User: How can a nanobody grip a surface where greasy side chains and exposed strand backbone lie among acidic and basic residues? The target is a RelE/ParE family toxin of a type II toxin-antitoxin system from Thermoplasmata.

Target sequence: MSYRVMLSEEAVAYLRKIDKAMAARIYSWIAKNLEGCTNPRRIGKALKGNHSGEWRYRVGDHRLLARIEDEVITIYNFEIGHRSNVYD

Starting nanobody: QVKLQESGGGLVQPGGSLRLSCASSVPIYIISALGWYRQAPGKQRELVAGITYDGRTNYADSVKGRFTISRDDAKNTVFLQMNSLTTEDTAVYYCNARVYFIEGSENYWGQGTQVTVSS

Structure prediction before any mutation:
Amino acid sequence: MSYRVMLSEEAVAYLRKIDKAMAARIYSWIAKNLEGCTNPRRIGKALKGNHSGEWRYRVGDHRLLARIEDEVITIYNFEIGHRSNVYD
Amino acid sequence: QVKLQESGGGLVQPGGSLRLSCASSVPIYIISALGWYRQAPGKQRELVAGITYDGRTNYADSVKGRFTISRDDAKNTVFLQMNSLTTEDTAVYYCNARVYFIEGSENYWGQGTQVTVSS
């Protein structure tokens, strides 16, 4: 069975606020890698310490927080990781 | 796909109360807007009550003060408490969910539950 991606209100608001080219890249990445996929856990990583099947993906400096159940991938929020990318 | 399942309809006397439930197959915290609509025979489907993901509510003028919409995110369920029912409230009541997908928003409907108010 294939999965479909859903976005929370907060996830949509985030994508509307960031740079338009970056938002388009994130939407394209989701369409290529997640929408219609058969194994959403092939990529990304489990969120540490959770029991609900929460998952994390990454596109550039943006982390996609997801929940995977019932053949749906729900992107419920985003995080930016640019602080970890501050110059060494 | 989002599946919505209404329950709690039935036959009730004027002045009575009913509580409708709508169970969702997906977490309701991601649903942009949940609502109850109704359609009486020969009439257009009309909004009765809505609740947004952040808890803001709105009501049709005809039901304000009598109906209350609420949600229980842990149970993935939205409720409609209907008090002081009149024969004008007789209709099929539908649950609706608006959900964002990567292609845009979509609306999902339950199959409806009949509410009949008669003396």
């Amino acid at each position: 069975m294939s999965y479909r991606v859903m976005l929370s209100e907060e996830a949509v608001a985030y994508l509307r606020k960031i740079d338009k080219a970056m938002a388009a890249r994130i939407y394209s990445w989701i369409a290529k890698n997640l929408e219609g996929c058969t194994n959403p856990r092939r990529i990304g990583k489990a969120l540490k310490g959770n029991h609900s099947g929460e998952w994390r993906y990454r596109v550039g400096d943006h982390r996609l927080l997801a929940r995977i159940e019932d053949e749906v991938i729900t992107i419920y929020n985003f995080e930016i990781g640019h602080r970890s990318n501050v110059y060494d | 796909q989002v599946k919505l399942q209404e329950s709690g309809g039935g036959l009730v006397q004027p002045g009575g109360s009913l509580r409708l439930s709508c169970a969702s197959s997906v977490p309701i915290y991601i649903i942009s807007a949940l609502g109850w609509y109704r359609q009486a025979p020969g009439k257009q489907r009309e909004l009765v009550a809505g609740i947004t993901y952040d808890g803001r509510t709105n009501y049709a003028d005809s039901v304000k003060g009598r109906f209350t919409i609420s949600r229980d995110d842990a149970k993935n369920t939205v409720f409609l408490q209907m008090n002081s029912l009149t024969t004008e409230d007789t209709a099929v009541y539908y649950c609706n969910a608006r959900v964002y997908f990567i292609e845009g928003s979509e609306n999902y409907w339950g199959q409806g539950t009949q509410v009949t108010v008669s003396s």

Model: It has to cover the nonpolar parts without burying unpartnered charges. Numbering runs sequentially along each chain. At the start, CDR1 lies over target M6, S8, T74 and Y76, while CDR2 meets target E9. In CDR3, Y100 hydrogen-bonds backbone to backbone with target L7, and E103 and E106 form salt bridges with target R4. All structures and binding outcomes here are computed predictions, with no laboratory measurement behind them.

User: Each round starts from the template, the best design so far. What does Y53->K/Y108->W do?

Model: It is predicted to diminish binding. Binder Y53 rests against target E9, and Y108 in CDR3 only grazes target R4. Lysine might seem a good partner for glutamate, but the variant has no reliable placement, so contacts cannot explain the loss.

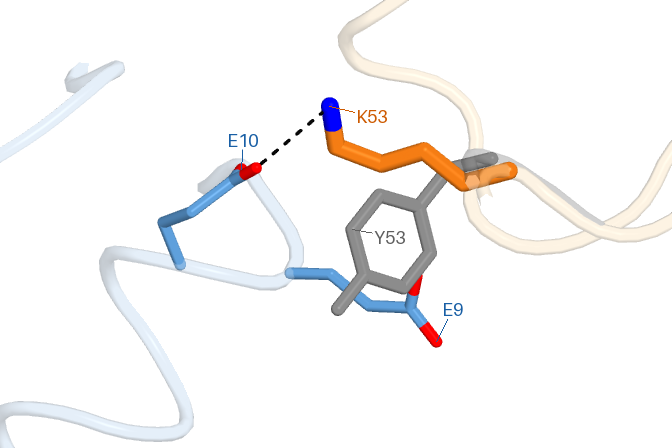
Y53->K near target E9 and E10, with the old side chain gray, the new one orange and target residues blue. These views use one predicted model apiece and draw its polar contacts as dashes; the text goes by what most predictions agree on, which may be fewer bonds.

User: And Y53->I/E106->Y?

Model: This pair is expected to reduce affinity. It removes the ring beside target E9 and the charge that pairs with target R4. Either could matter, and the new pose is too uncertain to say more.

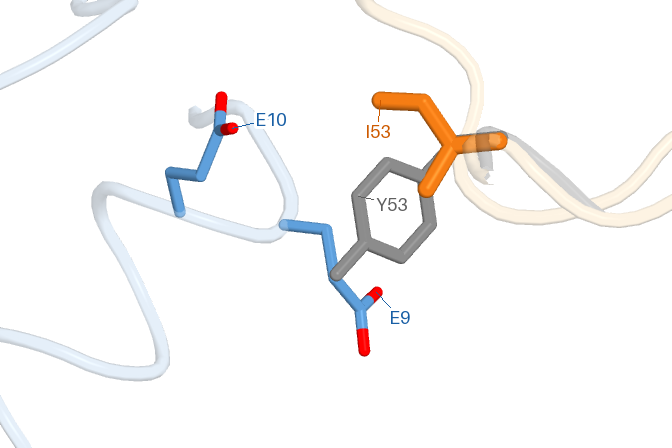
Y53->I near target E9 and E10, with the variant laid onto the earlier pose.

User: What about I30->L/Y53->N?

Model: The variant is far less likely to bind, by the model. Binder I30 nestles against target M6, S8 and T74. Leucine changes the branching there while asparagine shrinks position 53, but no dependable pose shows which hurts.

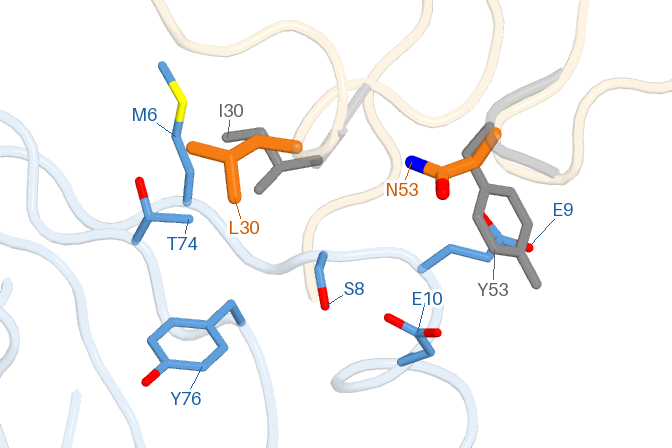
I30->L/Y53->N laid onto the earlier pose, near target M6, S8, E9 and T74.

User: How does I30->L fare with E106->R?

Model: The combination is predicted to be damaging. Arginine replaces a salt-bridge partner of target R4 with a like charge, a plausible cost, though the binding mode is again unresolved.

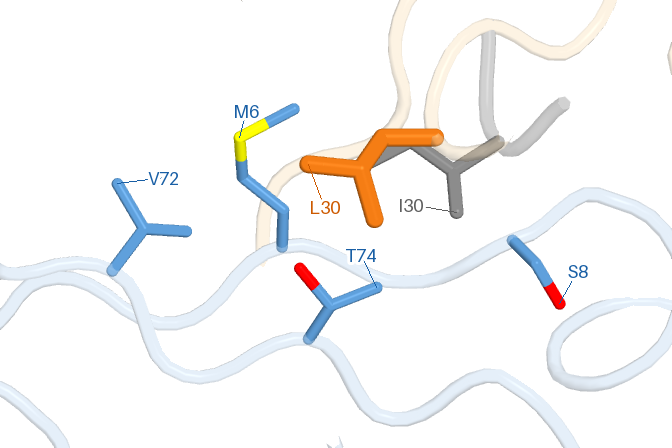
I30->L near target M6, S8, V72 and T74.

User: What comes of I30->H/T52->S?

Model: It is predicted to boost binding and becomes the template. The nanobody shifts, and H30 leaves the old isoleucine site to lie against target D70 and V72, hydrogen-bonding to the backbone of target E69. S52 bonds to target E10, where threonine had no lasting contact. Binder Y29 moves from target Y76 to R67 and E69, and binder Y53 leaves target E9. These polar groups seem to suit the site's acidic edges, though neither substitution can be credited alone.

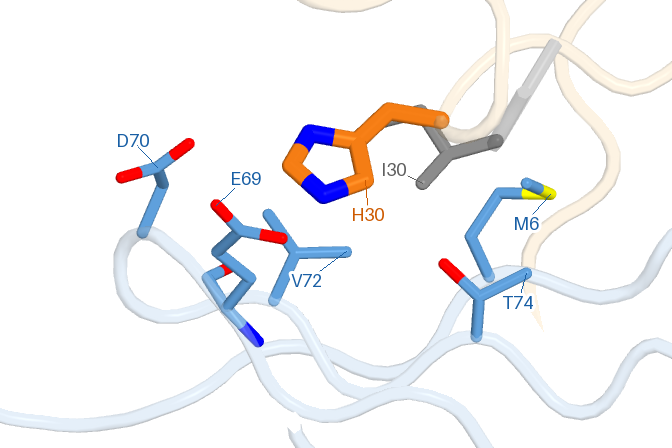
I30->H near target E69, D70 and V72, with the old binder laid onto the new pose.

User: What happens with I31->P/R98->Y?

Model: A large drop in affinity is expected. Binder I31 only brushes target M6, as R98 in CDR3 does target E9. Proline might distort CDR1, or the lost positive charge might matter, but without a trustworthy pose these are guesses.

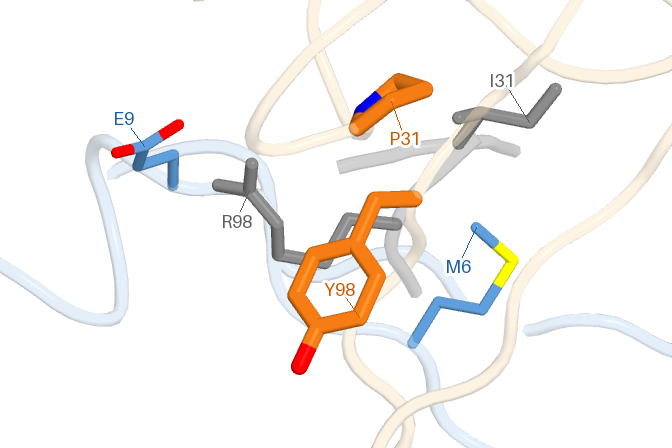
I31->P/R98->Y near target M6 and E9.

User: And S52->R/I102->T?

Model: By the model, this design is less likely to bind. R52 trades serine's hydrogen bond to target E10 for a salt bridge with target E9. In CDR3, I102 fills a largely nonpolar patch of target V5, Y27, I30, A31 and E35, whereas threonine reaches only V5 and Y27. CDR1 also loses hydrogen bonds to target E69 and L7. The salt bridge apparently cannot repay these losses.

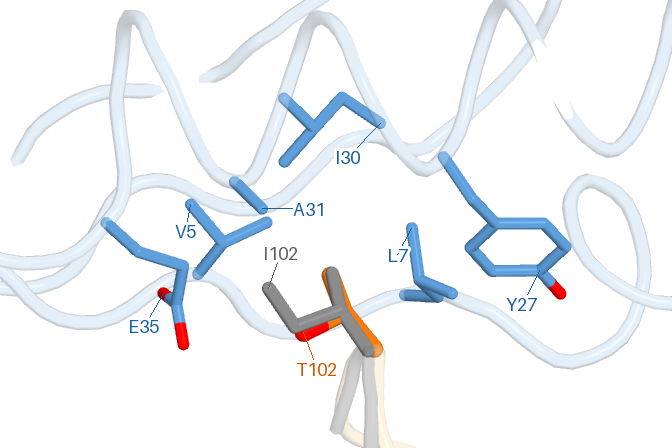
I102->T among target V5, Y27, I30, A31 and E35.

User: How about Y29->T/I102->V?

Model: These are predicted to diminish binding sharply. T29 gives up tyrosine's contacts with target R67 and E69 and merely skims D70. V102 keeps only target V5. Valine is nonpolar yet loses the helix contacts, suggesting that reach matters at 102, although the change at 29 may share the blame.

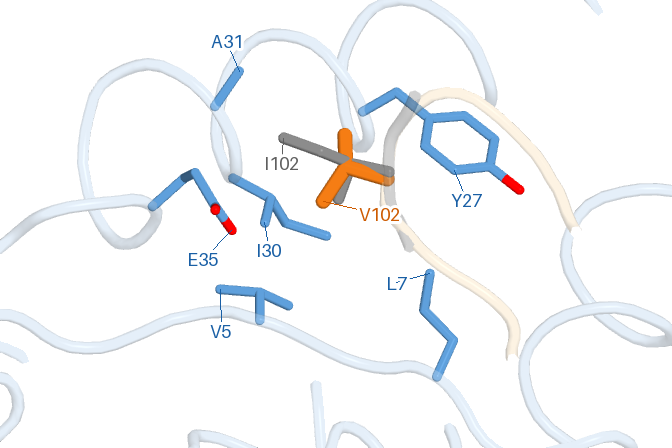
I102->V among target V5, Y27, I30, A31 and E35.

User: What does Y100->M/F101->V do in CDR3?

Model: It is predicted to be very damaging. M100 retains the backbone bond to target L7 and contact with L7 and V12, but loses E9. V101 hardly meets target R4, which phenylalanine lay against. The pose shifts, taking binder Y29 off target R67 and E69. The backbone pairing alone seems insufficient to hold the arrangement.

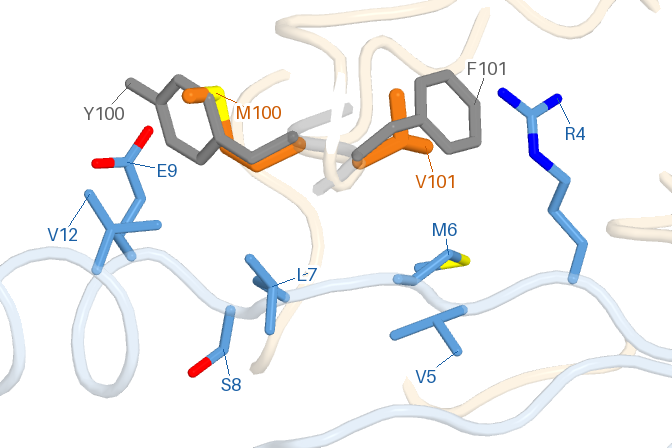
Y100->M/F101->V along target R4, L7, E9 and V12.

User: And Y29->W/I31->E in CDR1?

Model: Lower affinity is expected. E31 gains a salt bridge with target R67, contact with S8 and a backbone bond with E9, all beyond what isoleucine made. But the nanobody moves, W29 finds no stable partner, and binder H30 and S32 lose their bonds to the target backbone. The new contacts may come at the expense of better ones.

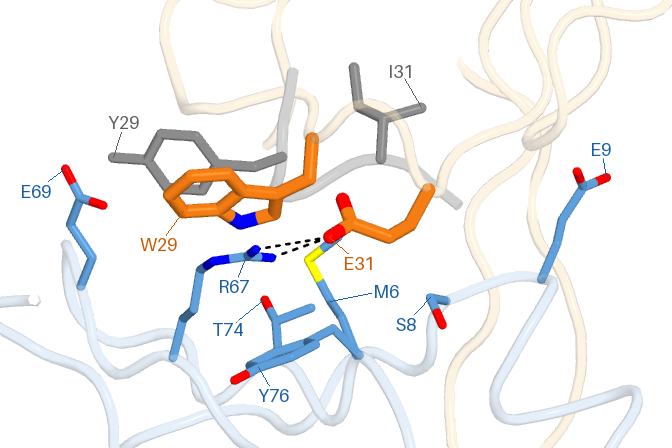
Y29->W/I31->E near target S8, E9, R67 and E69.

User: What about Y29->D/F101->G?

Model: The model makes this variant less likely to bind. D29 scarcely reaches target R67 despite the opposite charge, and it loses tyrosine's bond to target E69. Glycine has no side chain to lay against target R4 and may loosen CDR3. The pose shifts, and H30 and S32 again lose their bonds to the target backbone.

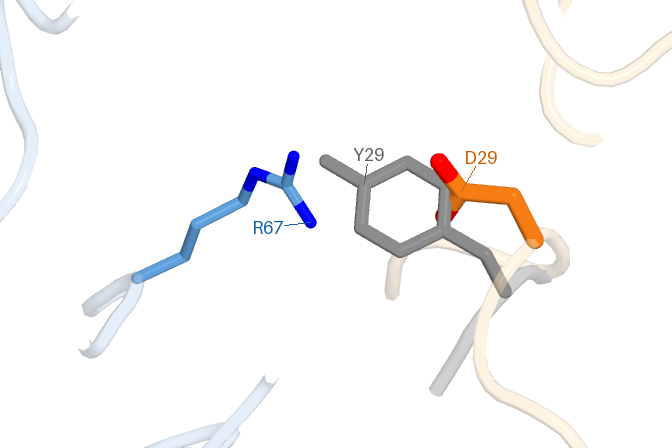
Y29->D near target R67, with the old binder laid onto the new pose.

User: How does Y29->L/D54->N fare?

Model: It is expected to enhance affinity, so it is the new template. In CDR2, D54 holds a negative charge close to target E10. Neutral N54 hydrogen-bonds to E10 and to the backbone of target Y76, while binder Y53 gains contact with target M6. L29 only brushes the target, and both Y29's and H30's bonds to target E69 disappear, so those bonds appear dispensable. Relief of repulsion is a plausible reason for the gain, though N54 is not tested alone.

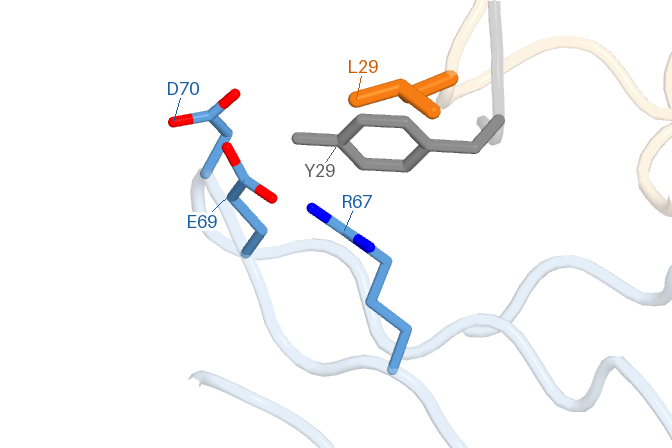
Y29->L near target R67, E69 and D70.

User: What follows from Y100->H/F101->K?

Model: Binding is predicted to weaken. H100 keeps tyrosine's contacts with target L7, E9 and V12 and adds a hydrogen bond to E9. K101 loses phenylalanine's contact with target R4. Elsewhere, binder S32 lets go of the target L7 backbone and Y53 leaves target M6, which may outweigh the added bond.

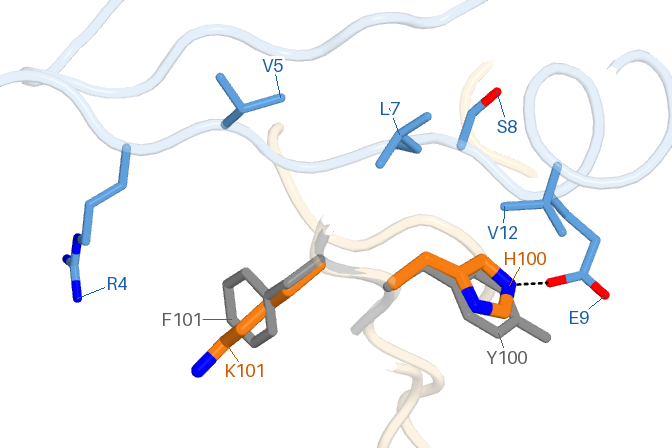
Y100->H/F101->K near target R4, L7, E9 and V12.

User: And S32->N/Y53->W?

Model: Affinity is expected to fall steeply. N32 loses serine's bond to the backbone of target L7. In this template Y53 lies across target M6, S8, T74 and Y76, whereas tryptophan sits by E9 and E10, and binder N54 loses its hold on E10. Both replacements are bigger and may not fit the original spaces.

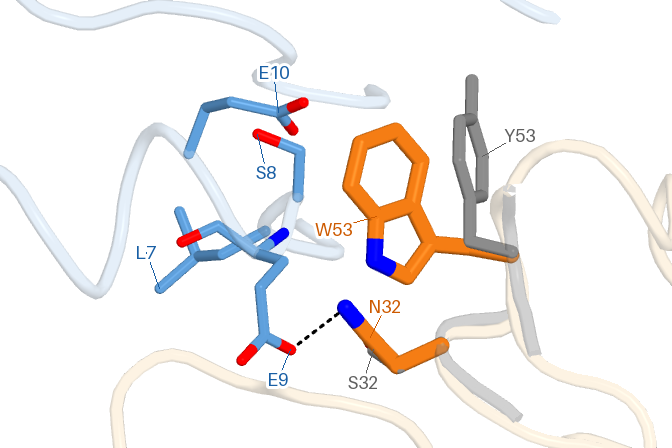
S32->N/Y53->W near target L7, S8, E9 and E10, with the old binder laid onto the new pose.

User: What about L34->M/Y100->I?

Model: This is predicted to diminish binding. Neither residue at CDR1 position 34 makes steady contact, and I100 keeps tyrosine's partners, target L7, E9 and V12, so local contacts explain little. The pose does shift, with H30 leaving target D70 and V72 and S32 losing its bond to target L7.

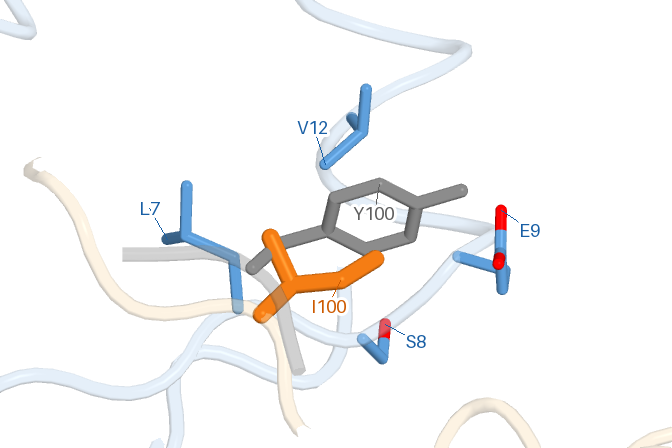
Y100->I near target L7, S8, E9 and V12.

User: What does P27->R/F101->K do?

Model: The pair is predicted to be advantageous and is carried forward as the template. In CDR1, proline only grazes target D70, while R27 forms salt bridges with target E69 and D70. K101 puts a like charge near target R4, where phenylalanine lay. The arginine is the likelier source of the gain, and lysine may simply be tolerated, but neither is isolated.

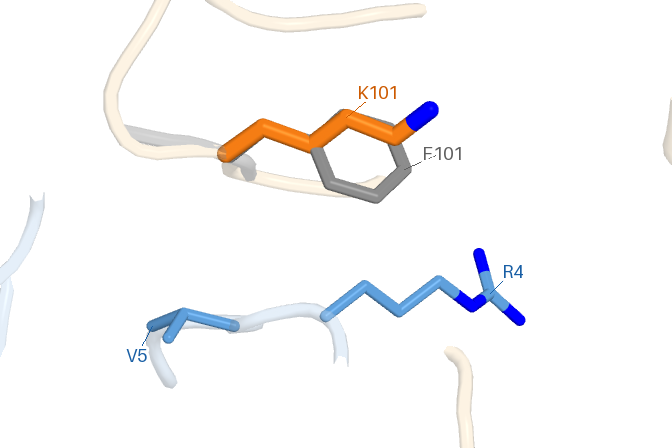
F101->K near target R4 and V5.

User: And S32->P/N54->Y?

Model: The result is much less likely to bind, by the model. P32 touches target L7 and S8 but has no donor to replace serine's hydrogen bond. Y54 leans on target Y76, giving up asparagine's bonds to that residue's backbone and to target E10. Binder R27 also loses target E69, and Y53 loses target M6 and S8. Bulk seems a poor exchange for these polar links.

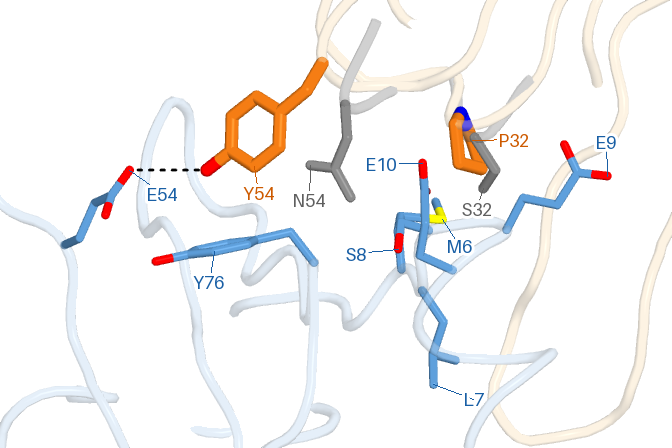
S32->P/N54->Y near target L7, S8, E10 and Y76.

User: Which design is best overall?

Model: It is the one carrying P27->R/Y29->L/I30->H/T52->S/D54->N/F101->K. It has a confidently modelled interface and is predicted to be far more likely to bind than the start.

Final sequence: QVKLQESGGGLVQPGGSLRLSCASSVRILHISALGWYRQAPGKQRELVAGISYNGRTNYADSVKGRFTISRDDAKNTVFLQMNSLTTEDTAVYYCNARVYKIEGSENYWGQGTQVTVSS

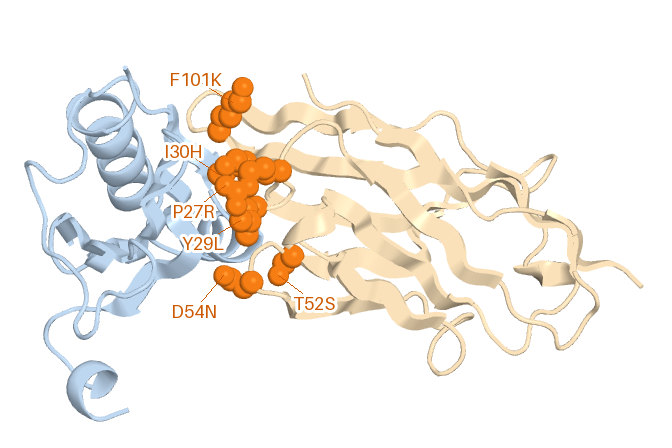
The whole final complex, with the target pale blue, the binder pale orange and side chains that differ from the start as orange spheres.

User: So what does this target want from a binder?

Model: The predictions favor a nonpolar center with hydrogen-bond donors and positive charge along the acidic edges, bearing in mind that every substitution comes paired with another. Binder Y53 covers target M6, S8, T74 and Y76, with V99 also on M6. Y100 pairs with the backbone of target L7 and lies against E9 and V12, and a small S32 bonds to that same backbone. Position 102 appears to need isoleucine's reach to span target V5 and the neighboring helix.

At the edges, the favored design sets R27 against target E69 and D70, H30 against target D70 and V72, and S52, N54 and R56 around target E10. Positions 29 and 101 look less decisive, since each accepts the loss of its ring in one pairing.

The predictions argue against an acid beside target E10, shorter side chains at 102, replacing Y53 or Y100, and proline or extra bulk where S32 and N54 make hydrogen bonds. They favor a new salt bridge when the rest of the interface stays in place.